Scientist: The target is an Immunity protein 30 domain-containing protein from Bacillaceae: MDTKEHLNRLYDNRLLENENEIQEFNESCIRVIECNDVSIIPDLCLVFDDDTEQPEVMFSLIHGIEGLYENHIEEGLKCIATATPSMMSGAKDWVEIIHYRILNDPQIRTVYGKVLSQFDLSITSSIKELLLEIKNEDPDMFSKSINEVIELI

The starting design is a 94-residue minibinder: NLTAEELNEIALGVTQIYYDFADGKISFDEAKEKLIEAIEYVIDNMEESEYVEKAKEALEKVEELEDDSEKPALLLLIEKMEHILLRLIAEASQ

Predicted complex (target, then binder):
């Protein structure tokens, strides 16, 4: 079974409504992450769904994505930025989690600001809007971090 | 109640438990003990809520795990706690 078939299995089982879906999701997650290919991150991002019944199982995908980009930070953050606008309607909680974790790492958030400065307005507008929503929800914790990113855009 | 910043510090610690355990830098027993300490601290310092109840449920499941043969189950419970902490942070920020 190739990587595209495993990505389809992840997507098809993303609601994690029963033990079979959990098993299918977990098996395919391992197979996709083992390919060690940072370029699949946008396809992994499309798997997230706010309606999942097992968010802890879906959280494995967060760690998988972070593992894929840990040695390819700029490339991985470009992939996350590319996928972010498409996540806003059905995976907004998950895209917030991804950005929360980027903001919590000083090195990662600085590279993210640099990456975003290289994108067109359609992507950067969506991400700036998301960052401003996070800032409004928790200004004490994230205002400085978000301002650092926005200043680079 | 813990502040959003205090909860975020705990969340960063739990993420570190995940990567240290996944990478083999700490043993199953050490990861389990560290996770229990983090969960207990949250339970002891937060008012009752949906996500505090989920933390109590996670604690019970962590305590049932016996040894390294259950490594995938412990990793999943660490991830469950990461998610719970993010929800508690969001609630504390309101």
């Amino acid at each position: 079974m190739d990587t595209k078939e495993h990505l389809n299995r992840l997507y098809d089982n993303r609601l994690l409504e029963n033990e079979n879906e959990i098993q299918e999701f977990n098996e395919s997650c391992i197979r996709v992450i083992e390919c060690n290919d940072v370029s699949i991150i946008p396809d992994l991002c499309l798997v997230f769904d706010d309606d999942t019944e097992q968010p802890e199982v879906m959280f494995s995908l967060i760690h998988g994505i972070e593992g894929l980009y840990e040695n390819h930070i700029e490339e991985g953050l470009k992939c996350i930025a590319t996928a972010t606008p498409s996540m806003m309607s059905g995976a907004k909680d998950w895209v917030e989690i991804i950005h929360y974790r980027i903001l919590n790492d000083p090195q990662i958030r600085t590279v993210y600001g640099k990456v975003l400065s290289q994108f067109d307005l359609s992507i950067t507008s969506s991400i700036k809007e998301l960052l401003l929503e996070i800032k409004n929800e928790d200004p004490d914790m994230f205002s400085k971090s978000i301002n650092e990113v926005i200043e680079l855009i | 109640n813990l502040t959003a910043e205090e909860l975020n510090e705990i969340a960063l610690g739990v993420t570190q438990i995940y990567y240290d355990f996944a990478d083999g830098k700490i043993s199953f027993d050490e990861a389990k003990e560290k996770l229990i300490e983090a969960i207990e601290y949250v339970i002891d310092n937060m008012e009752e809520s949906e996500y505090v109840e989920k933390a109590k449920e996670a604690l019970e499941k962590v305590e049932e795990l016996e040894d390294d043969s259950e490594k995938p189950a412990l990793l999943l419970l660490i991830e469950k706690m990461e998610h719970i902490l993010l929800r508690l942070i969001a609630e504390a920020s309101q």

Where do they meet?

Colleague: The binder's first and fourth helices lie against a mostly helical site. There the target offers hydrophobic surface at Phe59, Ile97, Tyr100 and Met141, among polar and charged residues such as Ser60, His63, Asp93 and Arg101. All structures and effects on binding here are a model's predictions rather than measurements.

Scientist: What do the binder mutations R87K and I89L do?

Colleague: The modelled interface improves, so this becomes the parent sequence, on which further steps build. Lys87 keeps arginine's salt bridge to the target's Asp93, while Leu89 rests against target Tyr100, where isoleucine met Met141. Either mutation could account for the gain.

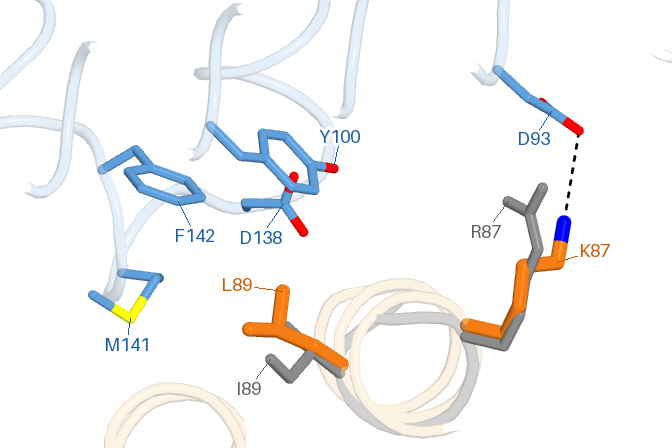
R87K and I89L with target Asp93, Tyr100 and Met141, showing old side chains in gray, new ones in orange and target residues in blue. Throughout, dashed lines are the polar contacts of just the one model drawn; the text follows the consensus of the predictions, so the two can differ.

Scientist: And E79D with K80S?

Colleague: That pair comes out far behind in the prediction. The shorter Asp79 hydrogen-bonds to the target's His63 instead of Ser60, and binder His83 loses a contact with target Trp94. Ser80 touches target Glu56, as lysine did. Reduced reach at 79 may be responsible, though this step doesn't isolate it.

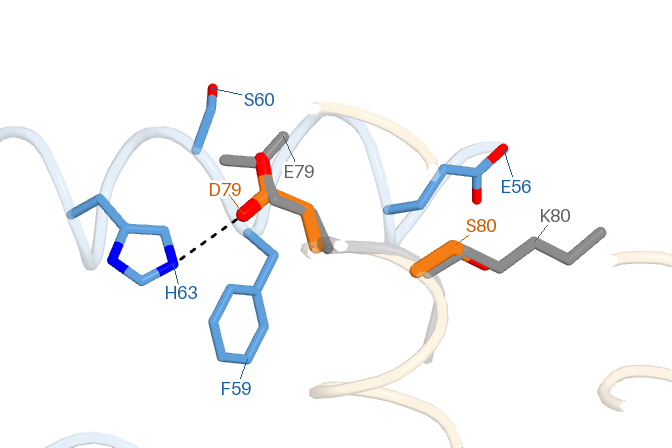
E79D and K80S with target Glu56, Phe59, Ser60 and His63.

Scientist: What about E79Q?

Colleague: It is more likely to bind, by the model, and joins the parent sequence. Gln79 retains the hydrogen bond to the target's Ser60 and adds others to its His63 and Glu56 backbone, although binder Tyr19 loses its bond to that histidine. Glutamine has glutamate's reach but can also donate hydrogen bonds, which probably suits these partners.

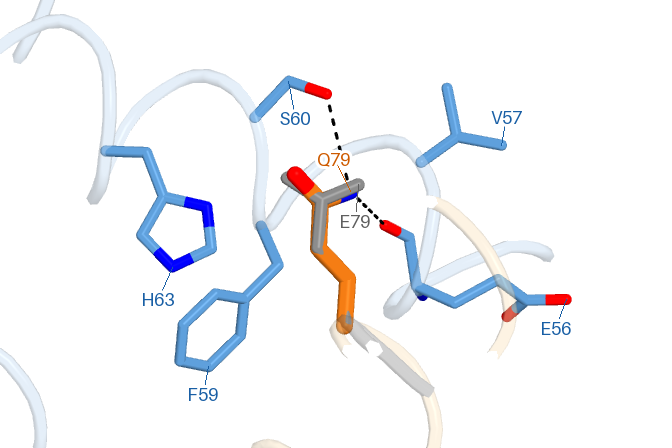
E79Q with target Glu56, Phe59, Ser60 and His63.

Scientist: How do E82F and A90Y fare?

Colleague: The modelled interface deteriorates sharply, and the binder can't be placed reliably. In the parent sequence, Glu82 lies against the target's Phe59, hydrogen-bonds to its His63 and forms a salt bridge with its Arg101. Phenylalanine can make neither polar interaction, but added bulk at 90, where alanine grazed target Tyr100, could also contribute.

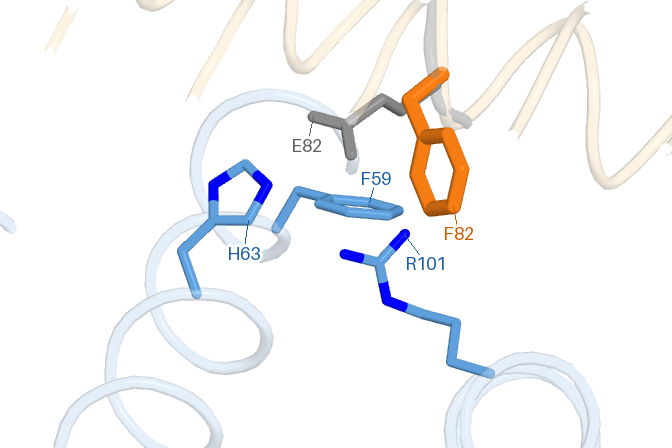
E82F, overlaid on the parent's pose, with target Phe59, His63 and Arg101.

Scientist: What does L12I do in the first helix?

Colleague: The prediction is essentially unchanged, so leucine stays. Both isomers sit against the target's Asn104, which seems indifferent to where the side chain branches.

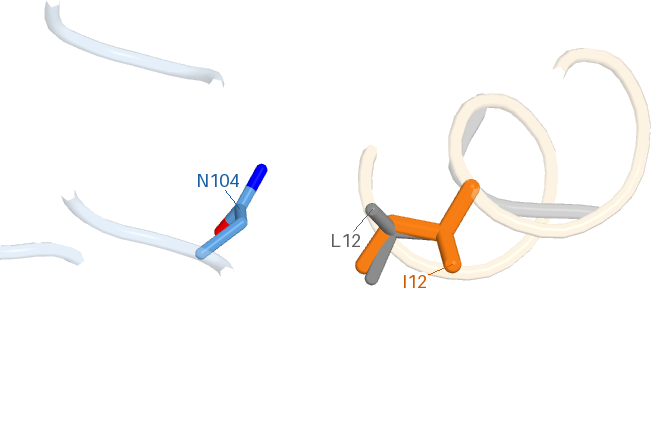
L12I with target Asn104.

Scientist: And Y19H, further along that helix?

Colleague: It falls behind in the prediction. Tyr19 leans on the target's His63 and hydrogen-bonds to its Glu66, whereas histidine only brushes the former and loses the bond. Binder Gln79 also loses its bond to target His63. Tyrosine's length and hydroxyl appear useful here.

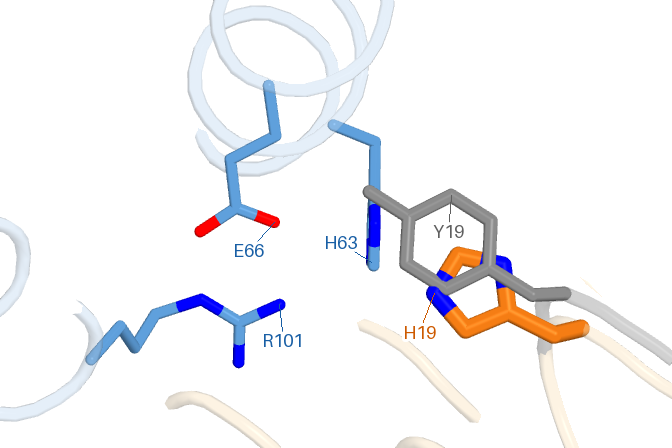
Y19H with target His63, Glu66 and Arg101.

Scientist: What happens with E82V?

Colleague: By the model, it is far less likely to bind. No dependable pose emerges, so its contacts are unknown. This single mutation shows that Glu82 matters in itself, presumably because its carboxylate engages the target's His63 and Arg101 as a short, nonpolar valine cannot.

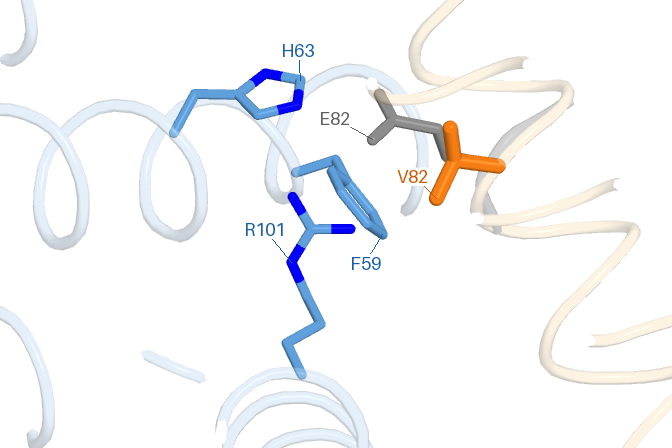
E82V, overlaid on the parent's pose, with target Phe59, His63 and Arg101.

Scientist: How about A55V with H83K?

Colleague: They land far behind in the prediction, with the binder's placement uncertain. His83 sat against the target's Pro55, Phe59 and Trp94, a hydrophobic patch that may disfavor a charged lysine. Binder Ala55, in the third helix, has no consistent target contact, but valine there might disturb the fold.

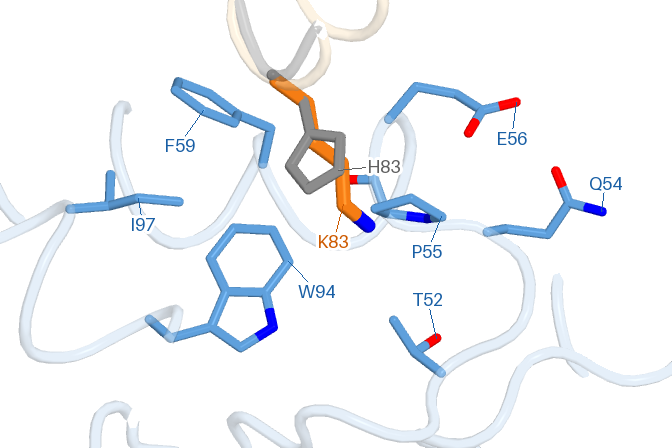
H83K, overlaid on the parent's pose, with target Pro55, Phe59 and Trp94.

Scientist: And Y18Q with E82I?

Colleague: The modelled interface deteriorates badly, again without a trustworthy pose. The step removes both Tyr18's ring, which lay against target His63, and Glu82's carboxylate. Given E82V, the latter could suffice, so the effect of Y18Q remains open.

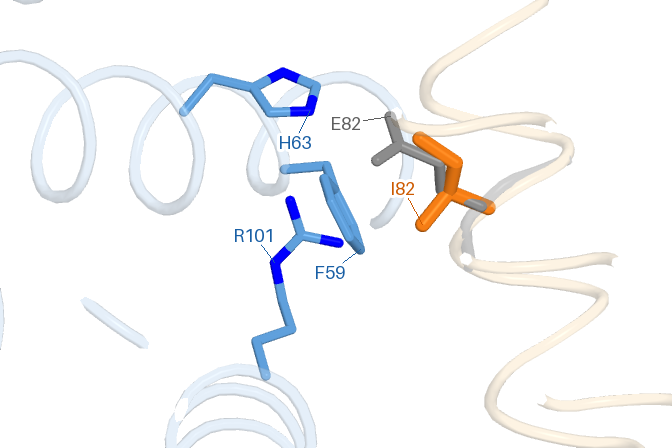
E82I, overlaid on the parent's pose, with target Phe59, His63 and Arg101.

Scientist: What does H83W do?

Colleague: It comes out level in the prediction and isn't kept. Tryptophan touches the same target residues as histidine, Pro55, Phe59 and Trp94, so the patch seems to accept a larger ring without rewarding it.

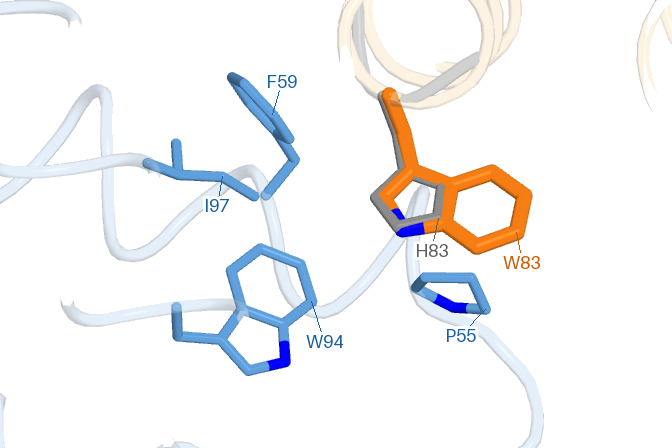
H83W with target Pro55, Phe59, Trp94 and Ile97.

Scientist: What about E82T with H83F?

Colleague: The model rates that variant much less likely to bind. Thr82 still touches the target's Phe59 but loses the links to its His63 and Arg101. Phe83 keeps histidine's contacts and adds target Ile97, which makes the lost polar bonds the likelier cause.

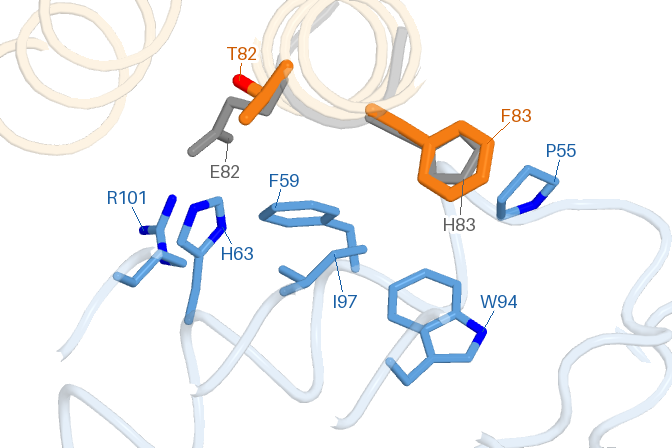
E82T and H83F with target Phe59, His63, Trp94, Ile97 and Arg101.

Scientist: And L86Y with A90K?

Colleague: These come out ahead in the prediction, and both enter the parent sequence. Tyr86 keeps leucine's contacts with the target's Phe59 and Ile97, reaches its Tyr100 and hydrogen-bonds to its Arg101. Where alanine hardly made contact, Lys90 forms salt bridges with target Glu96 and Glu137. Both fuller packing and complementary charge plausibly help, but their shares can't be separated.

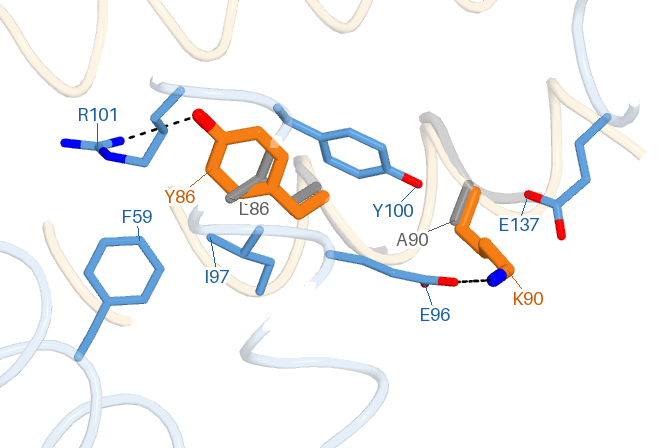
L86Y and A90K with target Phe59, Glu96, Tyr100, Arg101 and Glu137.

Scientist: How do Q79I and H83I fare?

Colleague: The modelled interface deteriorates greatly. Ile79 touches the same target residues as glutamine but makes none of its hydrogen bonds. Ile83 exchanges target Trp94 for Glu56, and binder Leu76 and Leu89 lose contacts too. The missing hydrogen bonds are a reasonable suspect, though either mutation may contribute.

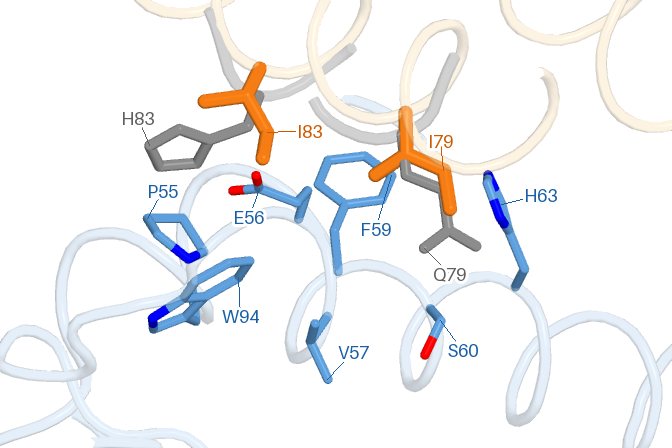
Q79I and H83I with target Glu56, Phe59, Ser60, His63 and Trp94.

Scientist: What happens with H83V and L89Y?

Colleague: The prediction hardly moves, and the parent sequence stands. Val83 gives up the target's Trp94, while Tyr89 adds target Phe142 to leucine's contacts. Binder Tyr86 also shifts from target Phe59 and Arg101 to Asp93. Gains and losses may cancel.

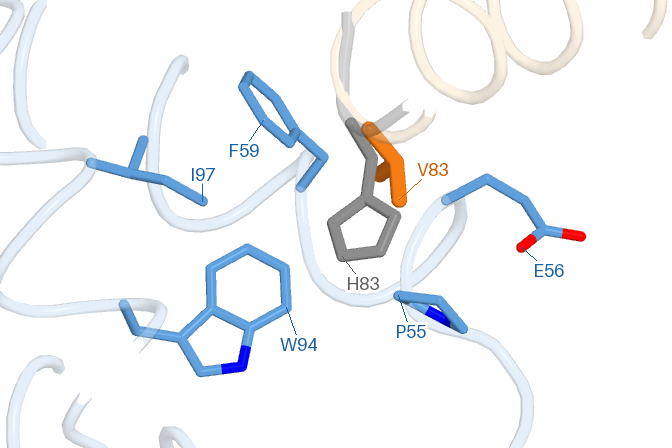
H83V with target Pro55, Phe59 and Trp94.

Scientist: And E82L with Y86V?

Colleague: Binding becomes far less likely, by the model, which settles on no reliable arrangement. Both original side chains made polar bonds to the target's Arg101, and neither replacement can. That fits the other Glu82 variants, leaving the cost of Val86 unknown.

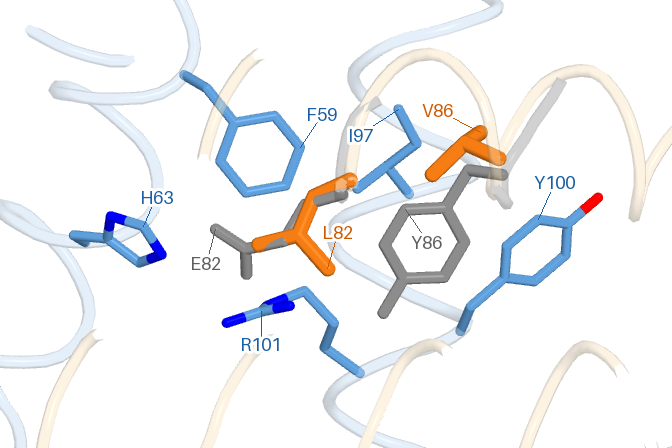
E82L and Y86V, overlaid on the parent's pose, with target Phe59, His63, Tyr100 and Arg101.

Scientist: What about K80A with Q94E?

Colleague: They tie with the parent sequence in the prediction and aren't adopted. Ala80 still touches the target's Glu56, and Glu94, at the binder's tip, makes a backbone-to-backbone hydrogen bond with target Glu137, which glutamine only skimmed. Lys80 looks dispensable, pointing to Asp79 as the trouble in the earlier E79D and K80S pair.

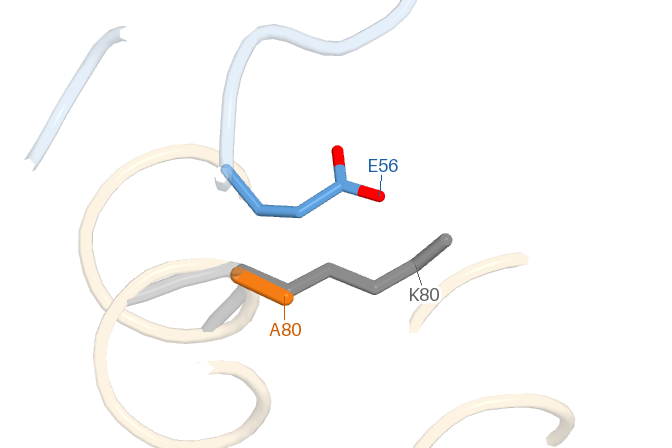
K80A with target Glu56.

Scientist: Which design ranks highest overall?

Colleague: The one carrying E79Q, L86Y, R87K, I89L and A90K, far ahead of the start and with a confidently predicted interface: NLTAEELNEIALGVTQIYYDFADGKISFDEAKEKLIEAIEYVIDNMEESEYVEKAKEALEKVEELEDDSEKPALLLLIQKMEHILYKLLKEASQ

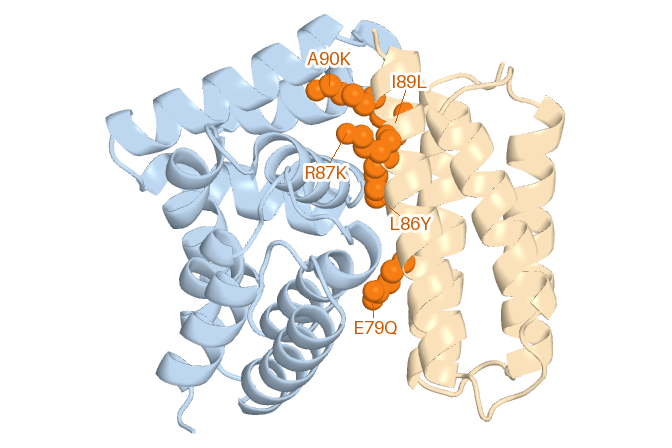
The final complex, with the target pale blue, the binder pale orange and side chains that differ from the start as orange spheres.

Scientist: So what does this target want from a binder?

Colleague: The predictions favor a fourth helix that covers the target's Phe59 while satisfying the polar groups around it. That means binder Glu82 for target His63 and Arg101, and binder Gln79 for target Ser60, His63 and the Glu56 backbone. They also favor binder Tyr86 across the hydrophobic surface with Lys90 facing two target glutamates, and binder Lys87 with Leu89, each supported only as a pair. On the first helix, tyrosine is preferred to histidine at 19.

Binder positions 12 and 80 appear more forgiving, and 83 accepts histidine or tryptophan, or valine alongside Tyr89. The clearest thing to avoid is losing the carboxylate at 82. On weaker evidence from paired mutations, the predictions also discourage a shorter or nonpolar side chain at 79 and lysine at 83.